# Designing a minibinder for a PRC-barrel protein

The target is a PRC-barrel domain-containing protein from Evansella, possibly a single domain of it. Its binding site offers two strands, the loop between them and neighbouring hydrophobic side chains.

Target: MRTFEKVRGAPVFFANNENQAGYIADIVFSFKEAKIAGYWVHTKRWWSKKRFLSLNRAVHEPGGAISAESEAFLERAPKECSRFSDGKKRILGTLLLNEAGSVIGLVEDVYYLPETGMIVGYELTEGLFADFQKGIKVIKPKIPVEIKGRTFIVRTDL

Starting 64-residue binder: MRKILLLVINGQVLGIVIFDSKEKKRKALDMKENAIKKVEETGDYEKYKEDFEKKLEEFREKNQ

Folding the sequences together gives this model.
Amino acid sequence: MRTFEKVRGAPVFFANNENQAGYIADIVFSFKEAKIAGYWVHTKRWWSKKRFLSLNRAVHEPGGAISAESEAFLERAPKECSRFSDGKKRILGTLLLNEAGSVIGLVEDVYYLPETGMIVGYELTEGLFADFQKGIKVIKPKIPVEIKGRTFIVRTDL
Amino acid sequence: MRKILLLVINGQVLGIVIFDSKEKKRKALDMKENAIKKVEETGDYEKYKEDFEKKLEEFREKNQ
């Protein structure tokens, strides 16, 4: 299981080159599949629009580096995708509201499975939310969480 | 302080965990990771959604 915060800045290597080729600048989310599609890679070729590494072509090394067979696997951004941390459709900073419209939290990280891109969960910073519980609290949404643009809306007994 | 974990499967929020320790966060994520892997193995989302919701309730009870 990986997170955006821990994978961001990870060194990138290509086969046949022992020198670091670049680093992970971002992760790329697919709206169509609701999954992590791959990585946005920064290399010396800063002018290139071919910066997307598909997840199925990425090798996750034990030390945290990302490798791929060839730099030719870098592609243009896929359609119906967005970077997690940058752009108009970014998931970073998505608001979580309660039914009353109070901000409960903001998305700061994502947990995903690197083998498939399946999202395990989102981690949020605590907002001005004054849910006074000590220890752990588990809430099951009574109605599916509503999404309006970059906002999650939760109906809860809180 | 506290943080919030939205536990999701297939784009749906199944649970909201408010926690004050990294240990409790890790346990919740591990349960969710196992549920996702079972869905991927079997393709039976509704069965493993039920199993996950049951385990999430057990987790809540154990950690109160």
């Amino acid at each position: 299981m990986r997170t955006f915060e821990k994978v961001r800045g990870a060194p990138v290597f290509f086969a046949n080159n022992e020198n670091q080729a670049g680093y992970i600048a971002d992760i790329v989310f697919s709206f169509k599949e609701a999954k992590i599609a791959g990585y946005w890679v920064h290399t010396k070729r800063w002018w290139s629009k071919k910066r997307f590494l598909s997840l199925n072509r990425a090798v996750h090394e034990p030390g945290g580096a990302i490798s791929a067979e060839s730099e030719a696997f870098l592609e243009r951004a896929p359609k119906e995708c967005s970077r997690f941390s940058d752009g108009k459709k970014r998931i970073l900073g998505t608001l979580l509201l309660n039914e009353a419209g109070s901000v409960i939290g903001l998305v700061e990280d994502v947990y995903y499975l690197p083998e498939t891109g399946m999202i395990v969960g989102y981690e949020l910073t605590e907002g001005l939310f004054a849910d006074f519980q000590k220890g752990i609290k588990v809430i099951k949404p009574k109605i599916p969480v509503e999404i309006k643009g970059r906002t999650f809306i939760v109906r809860t007994d809180l | 302080m506290r943080k919030i974990l939205l536990l999701v499967i297939n784009g749906q929020v199944l649970g909201i965990v408010i926690f004050d320790s990294k240990e409790k966060k890790r346990k919740a994520l591990d349960m969710k990771e196992n549920a996702i892997k079972k869905v991927e193995e079997t393709g039976d989302y509704e069965k493993y959604k039920e199993d996950f919701e049951k385990k999430l309730e057990e987790f809540r009870e154990k950690n109160q």

All structures and binding effects here are computed, not measured. Each candidate mutates the parent sequence, the best design so far, and replaces it only if it fares better. M1 and residues numbered above 64 are the target's; all others are the binder's.

## 1. K32R+E33D+E57D

Q: On the first helix, K32 touches V120, and E33 touches M1 and L113; second-helix E57 has no steady partner. Is this candidate a predicted improvement?

A: Yes, and it becomes the parent sequence. R32 adds M1 and Y111, D33 only grazes M1, and D57 forms a salt bridge with K140. Either gain could explain the result.

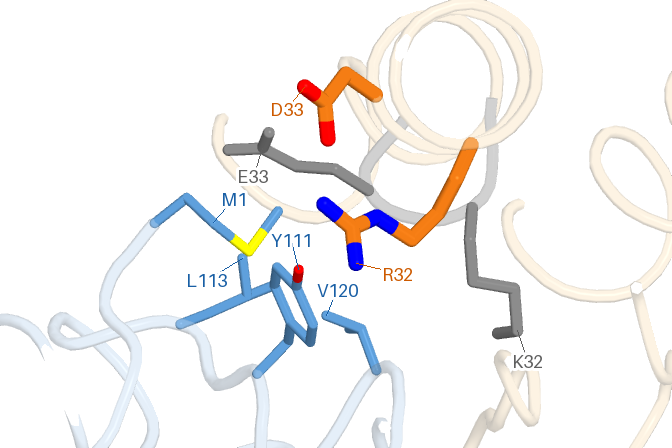
K32R and E33D near M1, Y111, L113 and V120, with old side chains gray, new ones orange and target residues blue. Throughout, dashed lines are the polar contacts of just the one model drawn; the text follows the consensus of the predictions, so the two can differ.

## 2. K3E+D57F

Q: First-strand K3 pairs with E108, and D57 with K140. Does modelled binding improve?

A: No, it regresses sharply, with no reliable pose. Both salt bridges become impossible, and E3 probably faces repulsion.

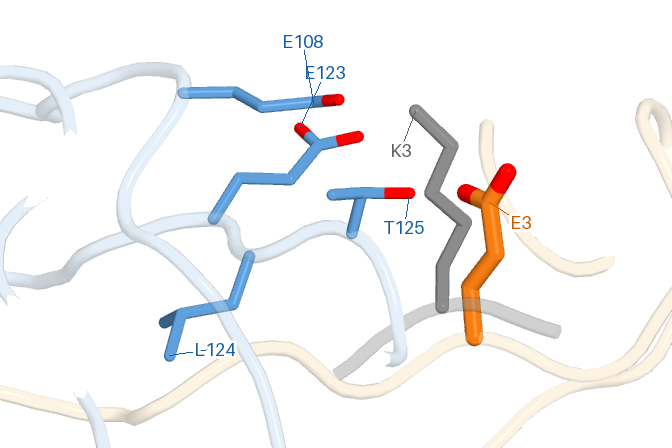
K3E overlaid on the parent's pose, near E108 and E123.

## 3. D20H

Q: Loop residue D20 hydrogen-bonds to the G135 backbone. Does histidine compromise predicted recognition?

A: Yes. H20 bonds to the Q133 backbone instead and touches F132 and K134, apparently a poorer trade.

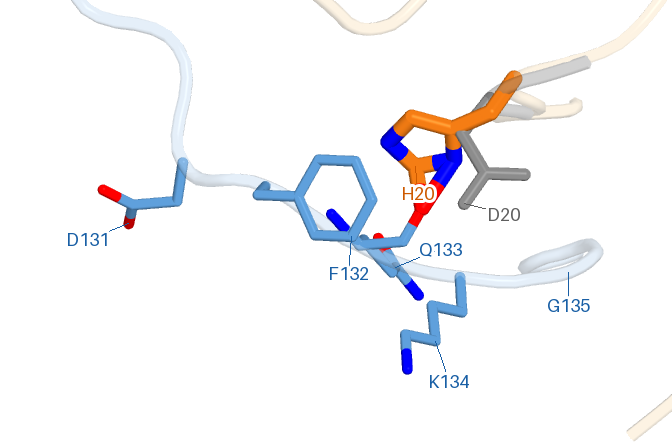
D20H beside F132, Q133, K134 and G135.

## 4. K25Y

Q: First-helix K25 forms a salt bridge with E123. Is tyrosine expected to improve on it?

A: No, it is a large step backward. Y25 hydrogen-bonds to Y111 and E123, but probably cannot replace the positive charge.

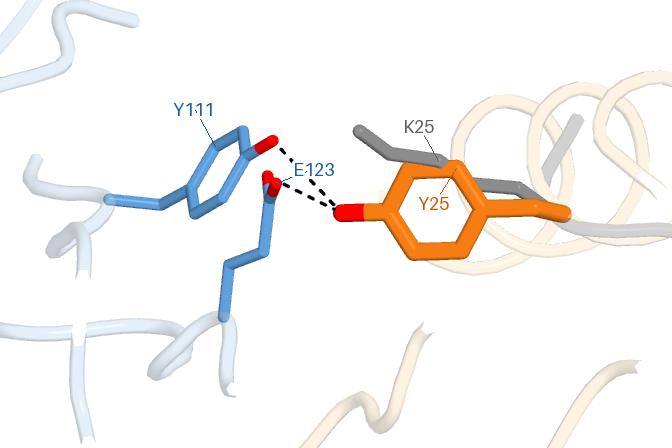
K25Y beside Y111 and E123.

## 5. V8N

Q: First-strand V8 lies against I119 through Y122, pairing backbones with V120. Does asparagine improve predicted binding?

A: No, it falls steeply, and placement becomes uncertain. Short, polar asparagine may sacrifice packing without reaching a compensating partner.

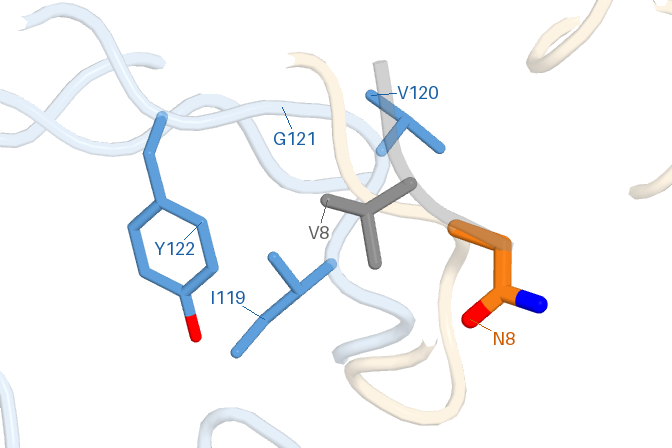
V8N overlaid on the parent's pose, near I119 through Y122.

## 6. R32K+D57W+Q64F

Q: R32 touches M1, Y111 and V120, D57 pairs with K140, and terminal Q64 has no steady contact. Is modelled recognition compromised?

A: Yes, severely, leaving no trustworthy pose. Losing the K140 salt bridge may contribute, but the mutations cannot be separated.

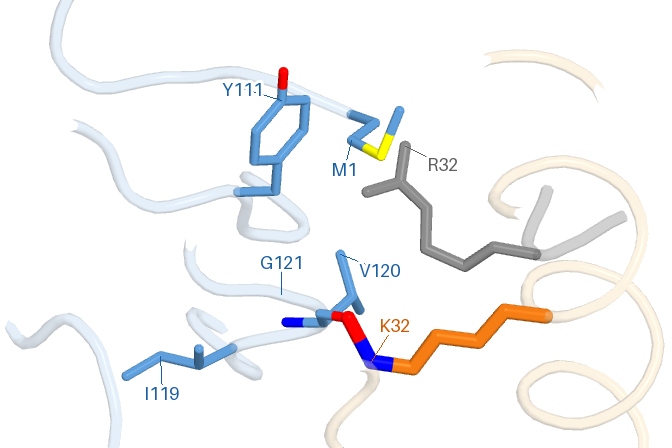
R32K near M1, Y111 and V120.

## 7. V8W+V17Y

Q: V8 rests on I119 through Y122, and second-strand V17 on I136. Is this a predicted advance?

A: No, it is far worse, with no dependable pose. Either aromatic ring may crowd the paired strands.

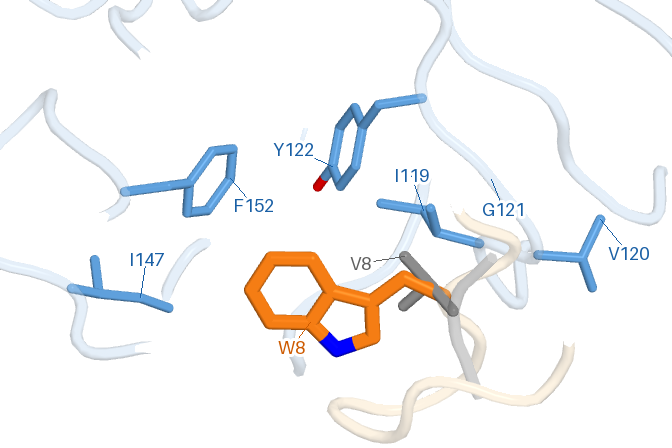
V8W overlaid on the parent's pose, near V120, Y122 and F152.

## 8. K3W+F19Q

Q: K3 pairs with E108, while second-strand F19 grazes F132, G135 and I136. Does computed binding improve?

A: No, it drops heavily, and docking is unresolved. Losing K3's charge or F19's hydrophobic bulk could be responsible.

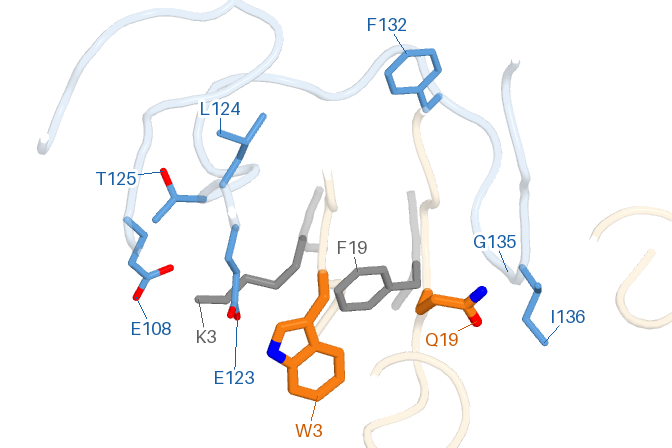
K3W and F19Q near E108, E123, F132 and I136.

## 9. V8Q

Q: V8 packs along I119 through Y122. Does glutamine compromise predicted recognition?

A: No, recognition improves, giving a new parent sequence. Q8 keeps the V120 backbone pairing and hydrogen-bonds to the I119 backbone. Being one methylene longer than asparagine plausibly brings that partner within reach.

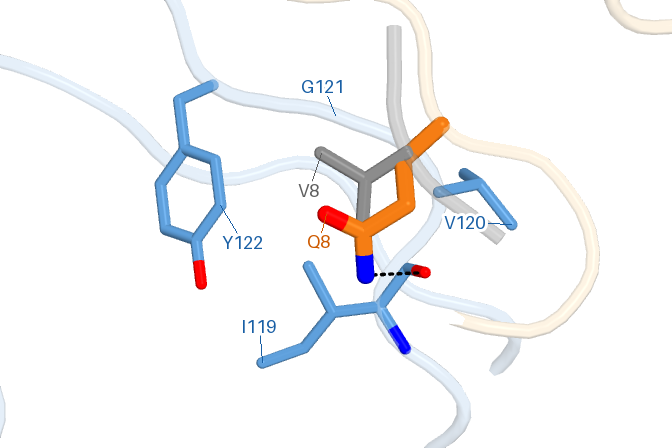
V8Q beside I119, V120, G121 and Y122.

## 10. N10V+F59W

Q: Loop residue N10 brushes M118; second-helix F59 rests on I136 and V138. Is an improvement expected?

A: No, this is a major setback, without a credible pose. Valine may strain the turn, or tryptophan overfill its space.

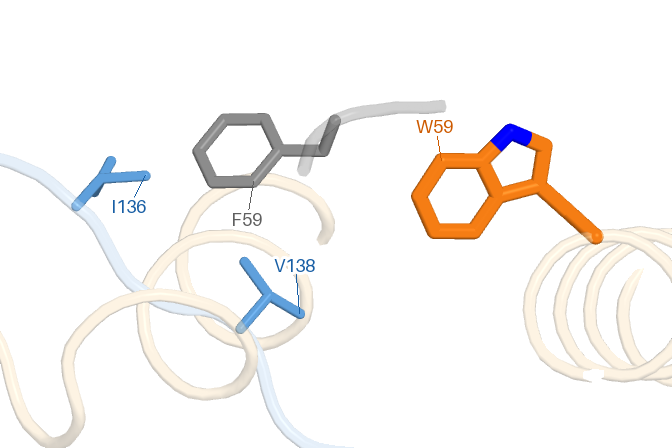
F59W overlaid on the parent's pose, near I136 and V138.

## 11. K24L+R32F+E53Q

Q: First-helix K24 touches I136, R32 contacts V120 and now hydrogen-bonds to its backbone, and second-helix E53 grazes K140. Does predicted binding improve?

A: No, it is about level, so the parent stays. L24, F32 and Q53 pack against I136, V120 and K140 respectively. Better packing may offset the lost hydrogen bond.

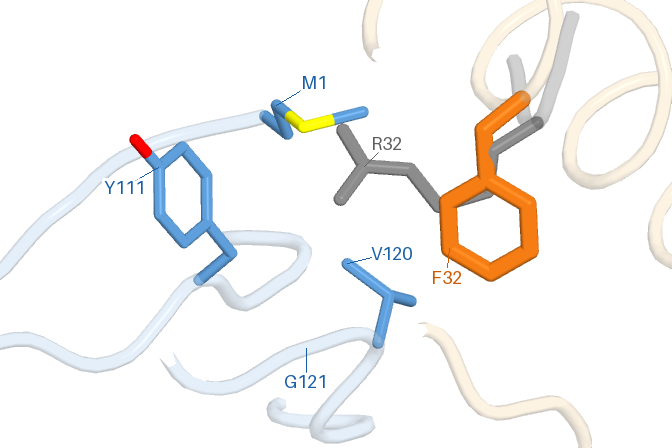
R32F near M1, Y111 and V120.

## 12. R2K+K3R+E53I

Q: R2, just before the first strand, forms a salt bridge with E126 and bonds to the Q133 and G135 backbones. K3 pairs with E108; E53 grazes K140. Does modelled recognition suffer?

A: Yes, badly, and no clear pose emerges. Both positive charges survive, so side-chain shape may matter, though E53I could also be responsible.

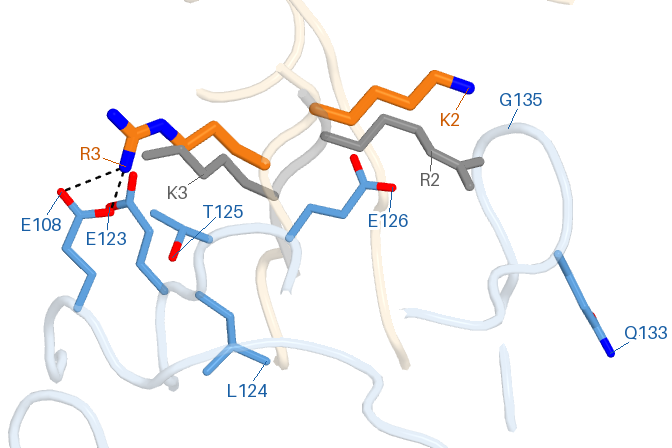
R2K and K3R near E108, E126 and Q133.

## 13. R2L+L6H+F19L

Q: R2 holds E126, first-strand L6 nestles against Y122, L124 and F152, and F19 brushes I136. Is this candidate predicted to beat its parent?

A: No, it is far behind, with uncertain placement. Leucine cannot reproduce R2's polar bonds, and histidine probably suits L6's hydrophobic surroundings poorly.

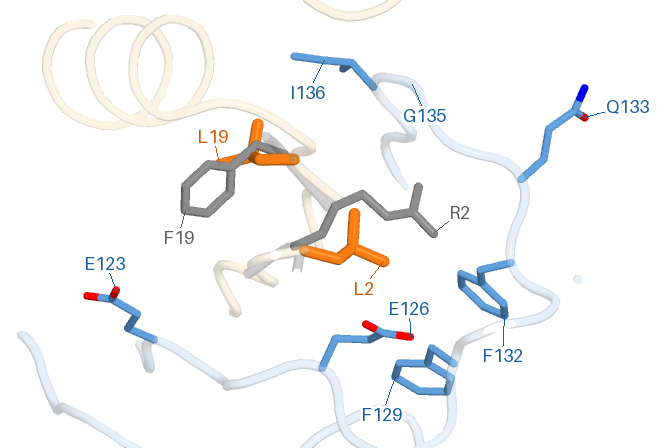
R2L and F19L near E126, F132 and I136.

## 14. R2Y+L56Q

Q: R2 bonds to E126, Q133 and G135; second-helix L56 covers V138 and K140. Does computed binding improve?

A: No, it regresses greatly, without a settled pose. Losing both a charge and a hydrophobic contact may be too costly.

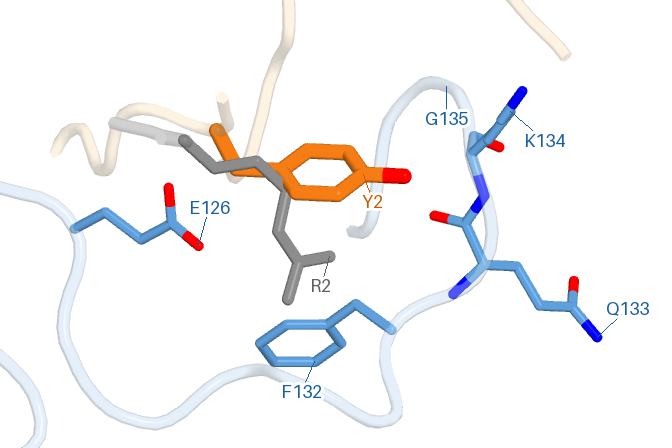
R2Y near E126, Q133 and G135.

## 15. L29I

Q: First-helix L29 leans on Y111. Does isoleucine compromise predicted recognition?

A: Yes. I29 still touches Y111, so the contacts offer no explanation; isoleucine's lower helix propensity might matter.

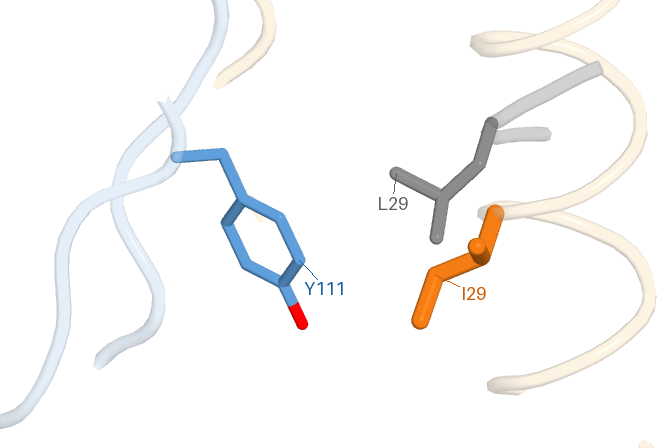
L29I beside Y111.

## 16. L29E

Q: L29 packs against Y111. Is glutamate an expected improvement?

A: No, it is a step backward. E29 loses Y111 and sits near E123, where like charges probably repel.

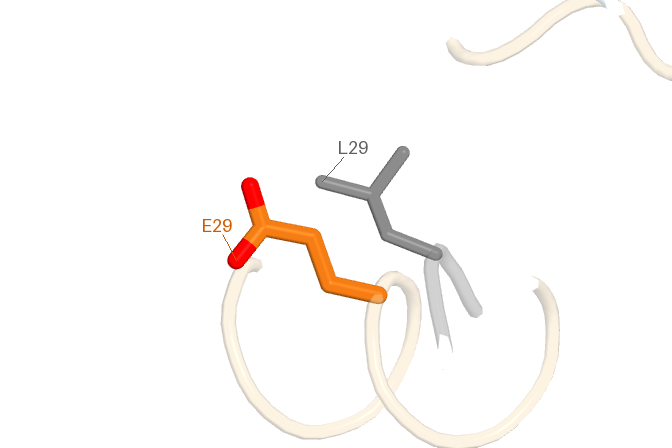
L29E with the old binder overlaid on the new pose, and no target residue close enough to draw.

## 17. K24L+R32H

Q: K24 touches I136, while R32 packs against V120 and bonds to its backbone. Does modelled binding improve?

A: Yes, and this becomes the parent sequence. L24 keeps I136, H32 keeps both V120 interactions, and K3 regains a salt bridge with E123. Leucine may suit hydrophobic I136, while histidine preserves the bond phenylalanine cannot make; neither mutation is tested alone.

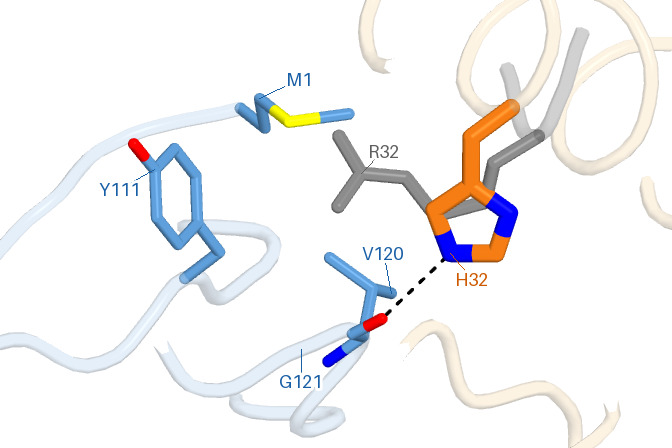
R32H near M1, Y111 and V120.

## 18. R2Y+I18A+E40Q

Q: R2 engages E126, Q133 and K134, second-strand I18 packs and pairs backbones with K137, and first-helix E40 grazes L113. Is predicted recognition compromised?

A: Yes. Y2 and A18 both reach F129 and F132, and Q40 changes little. The salt bridges from R2 to E126 and K3 to E123 disappear, perhaps outweighing the new packing.

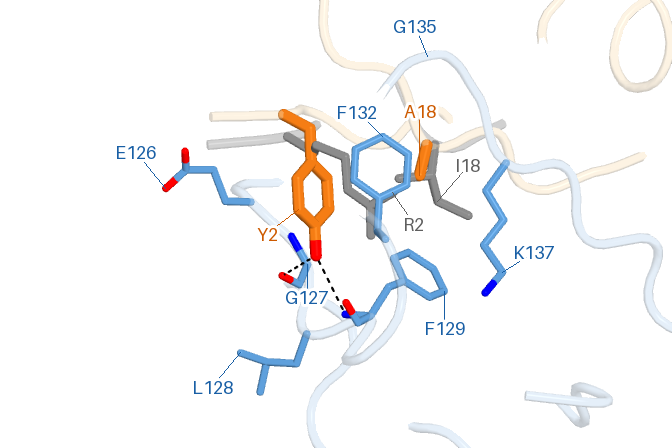
R2Y and I18A near E126, F129, F132 and K137.

## What the predictions favor

Candidate 17 is best overall, carrying V8Q+K24L+K32H+E33D+E57D. It has a confidently modelled interface and is predicted to bind far better than the start.

Final binder: MRKILLLQINGQVLGIVIFDSKELKRKALDMHDNAIKKVEETGDYEKYKEDFEKKLDEFREKNQ

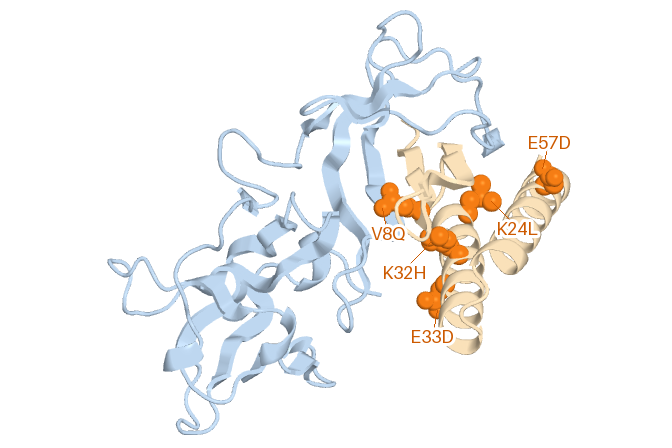
The final complex, with target pale blue, binder pale orange and mutated side chains as orange spheres.

The predictions favor strand pairing on both sides of the site: binder I4, L6 and Q8 with target L124, Y122 and V120, and binder I16 and I18 with target I139 and K137. Glutamine at 8 and a hydrogen-bond donor at 32 suit the backbone of I119 and V120.

Charges should complement the target: R2, K3 and K25 face acidic E126, E108 and E123, while D57 meets K140. Hydrophobic side chains fill the rest, with L6 against F152, L29 against Y111, and L24, L56 and F59 over I136 and V138.

The models argue against acid near E108 or E123, tyrosine at 25, histidine at 20, and even the modest swaps V8N and L29I. Replacing R2 or adding large aromatics to the strands also looks risky, though that evidence comes only from combined mutations.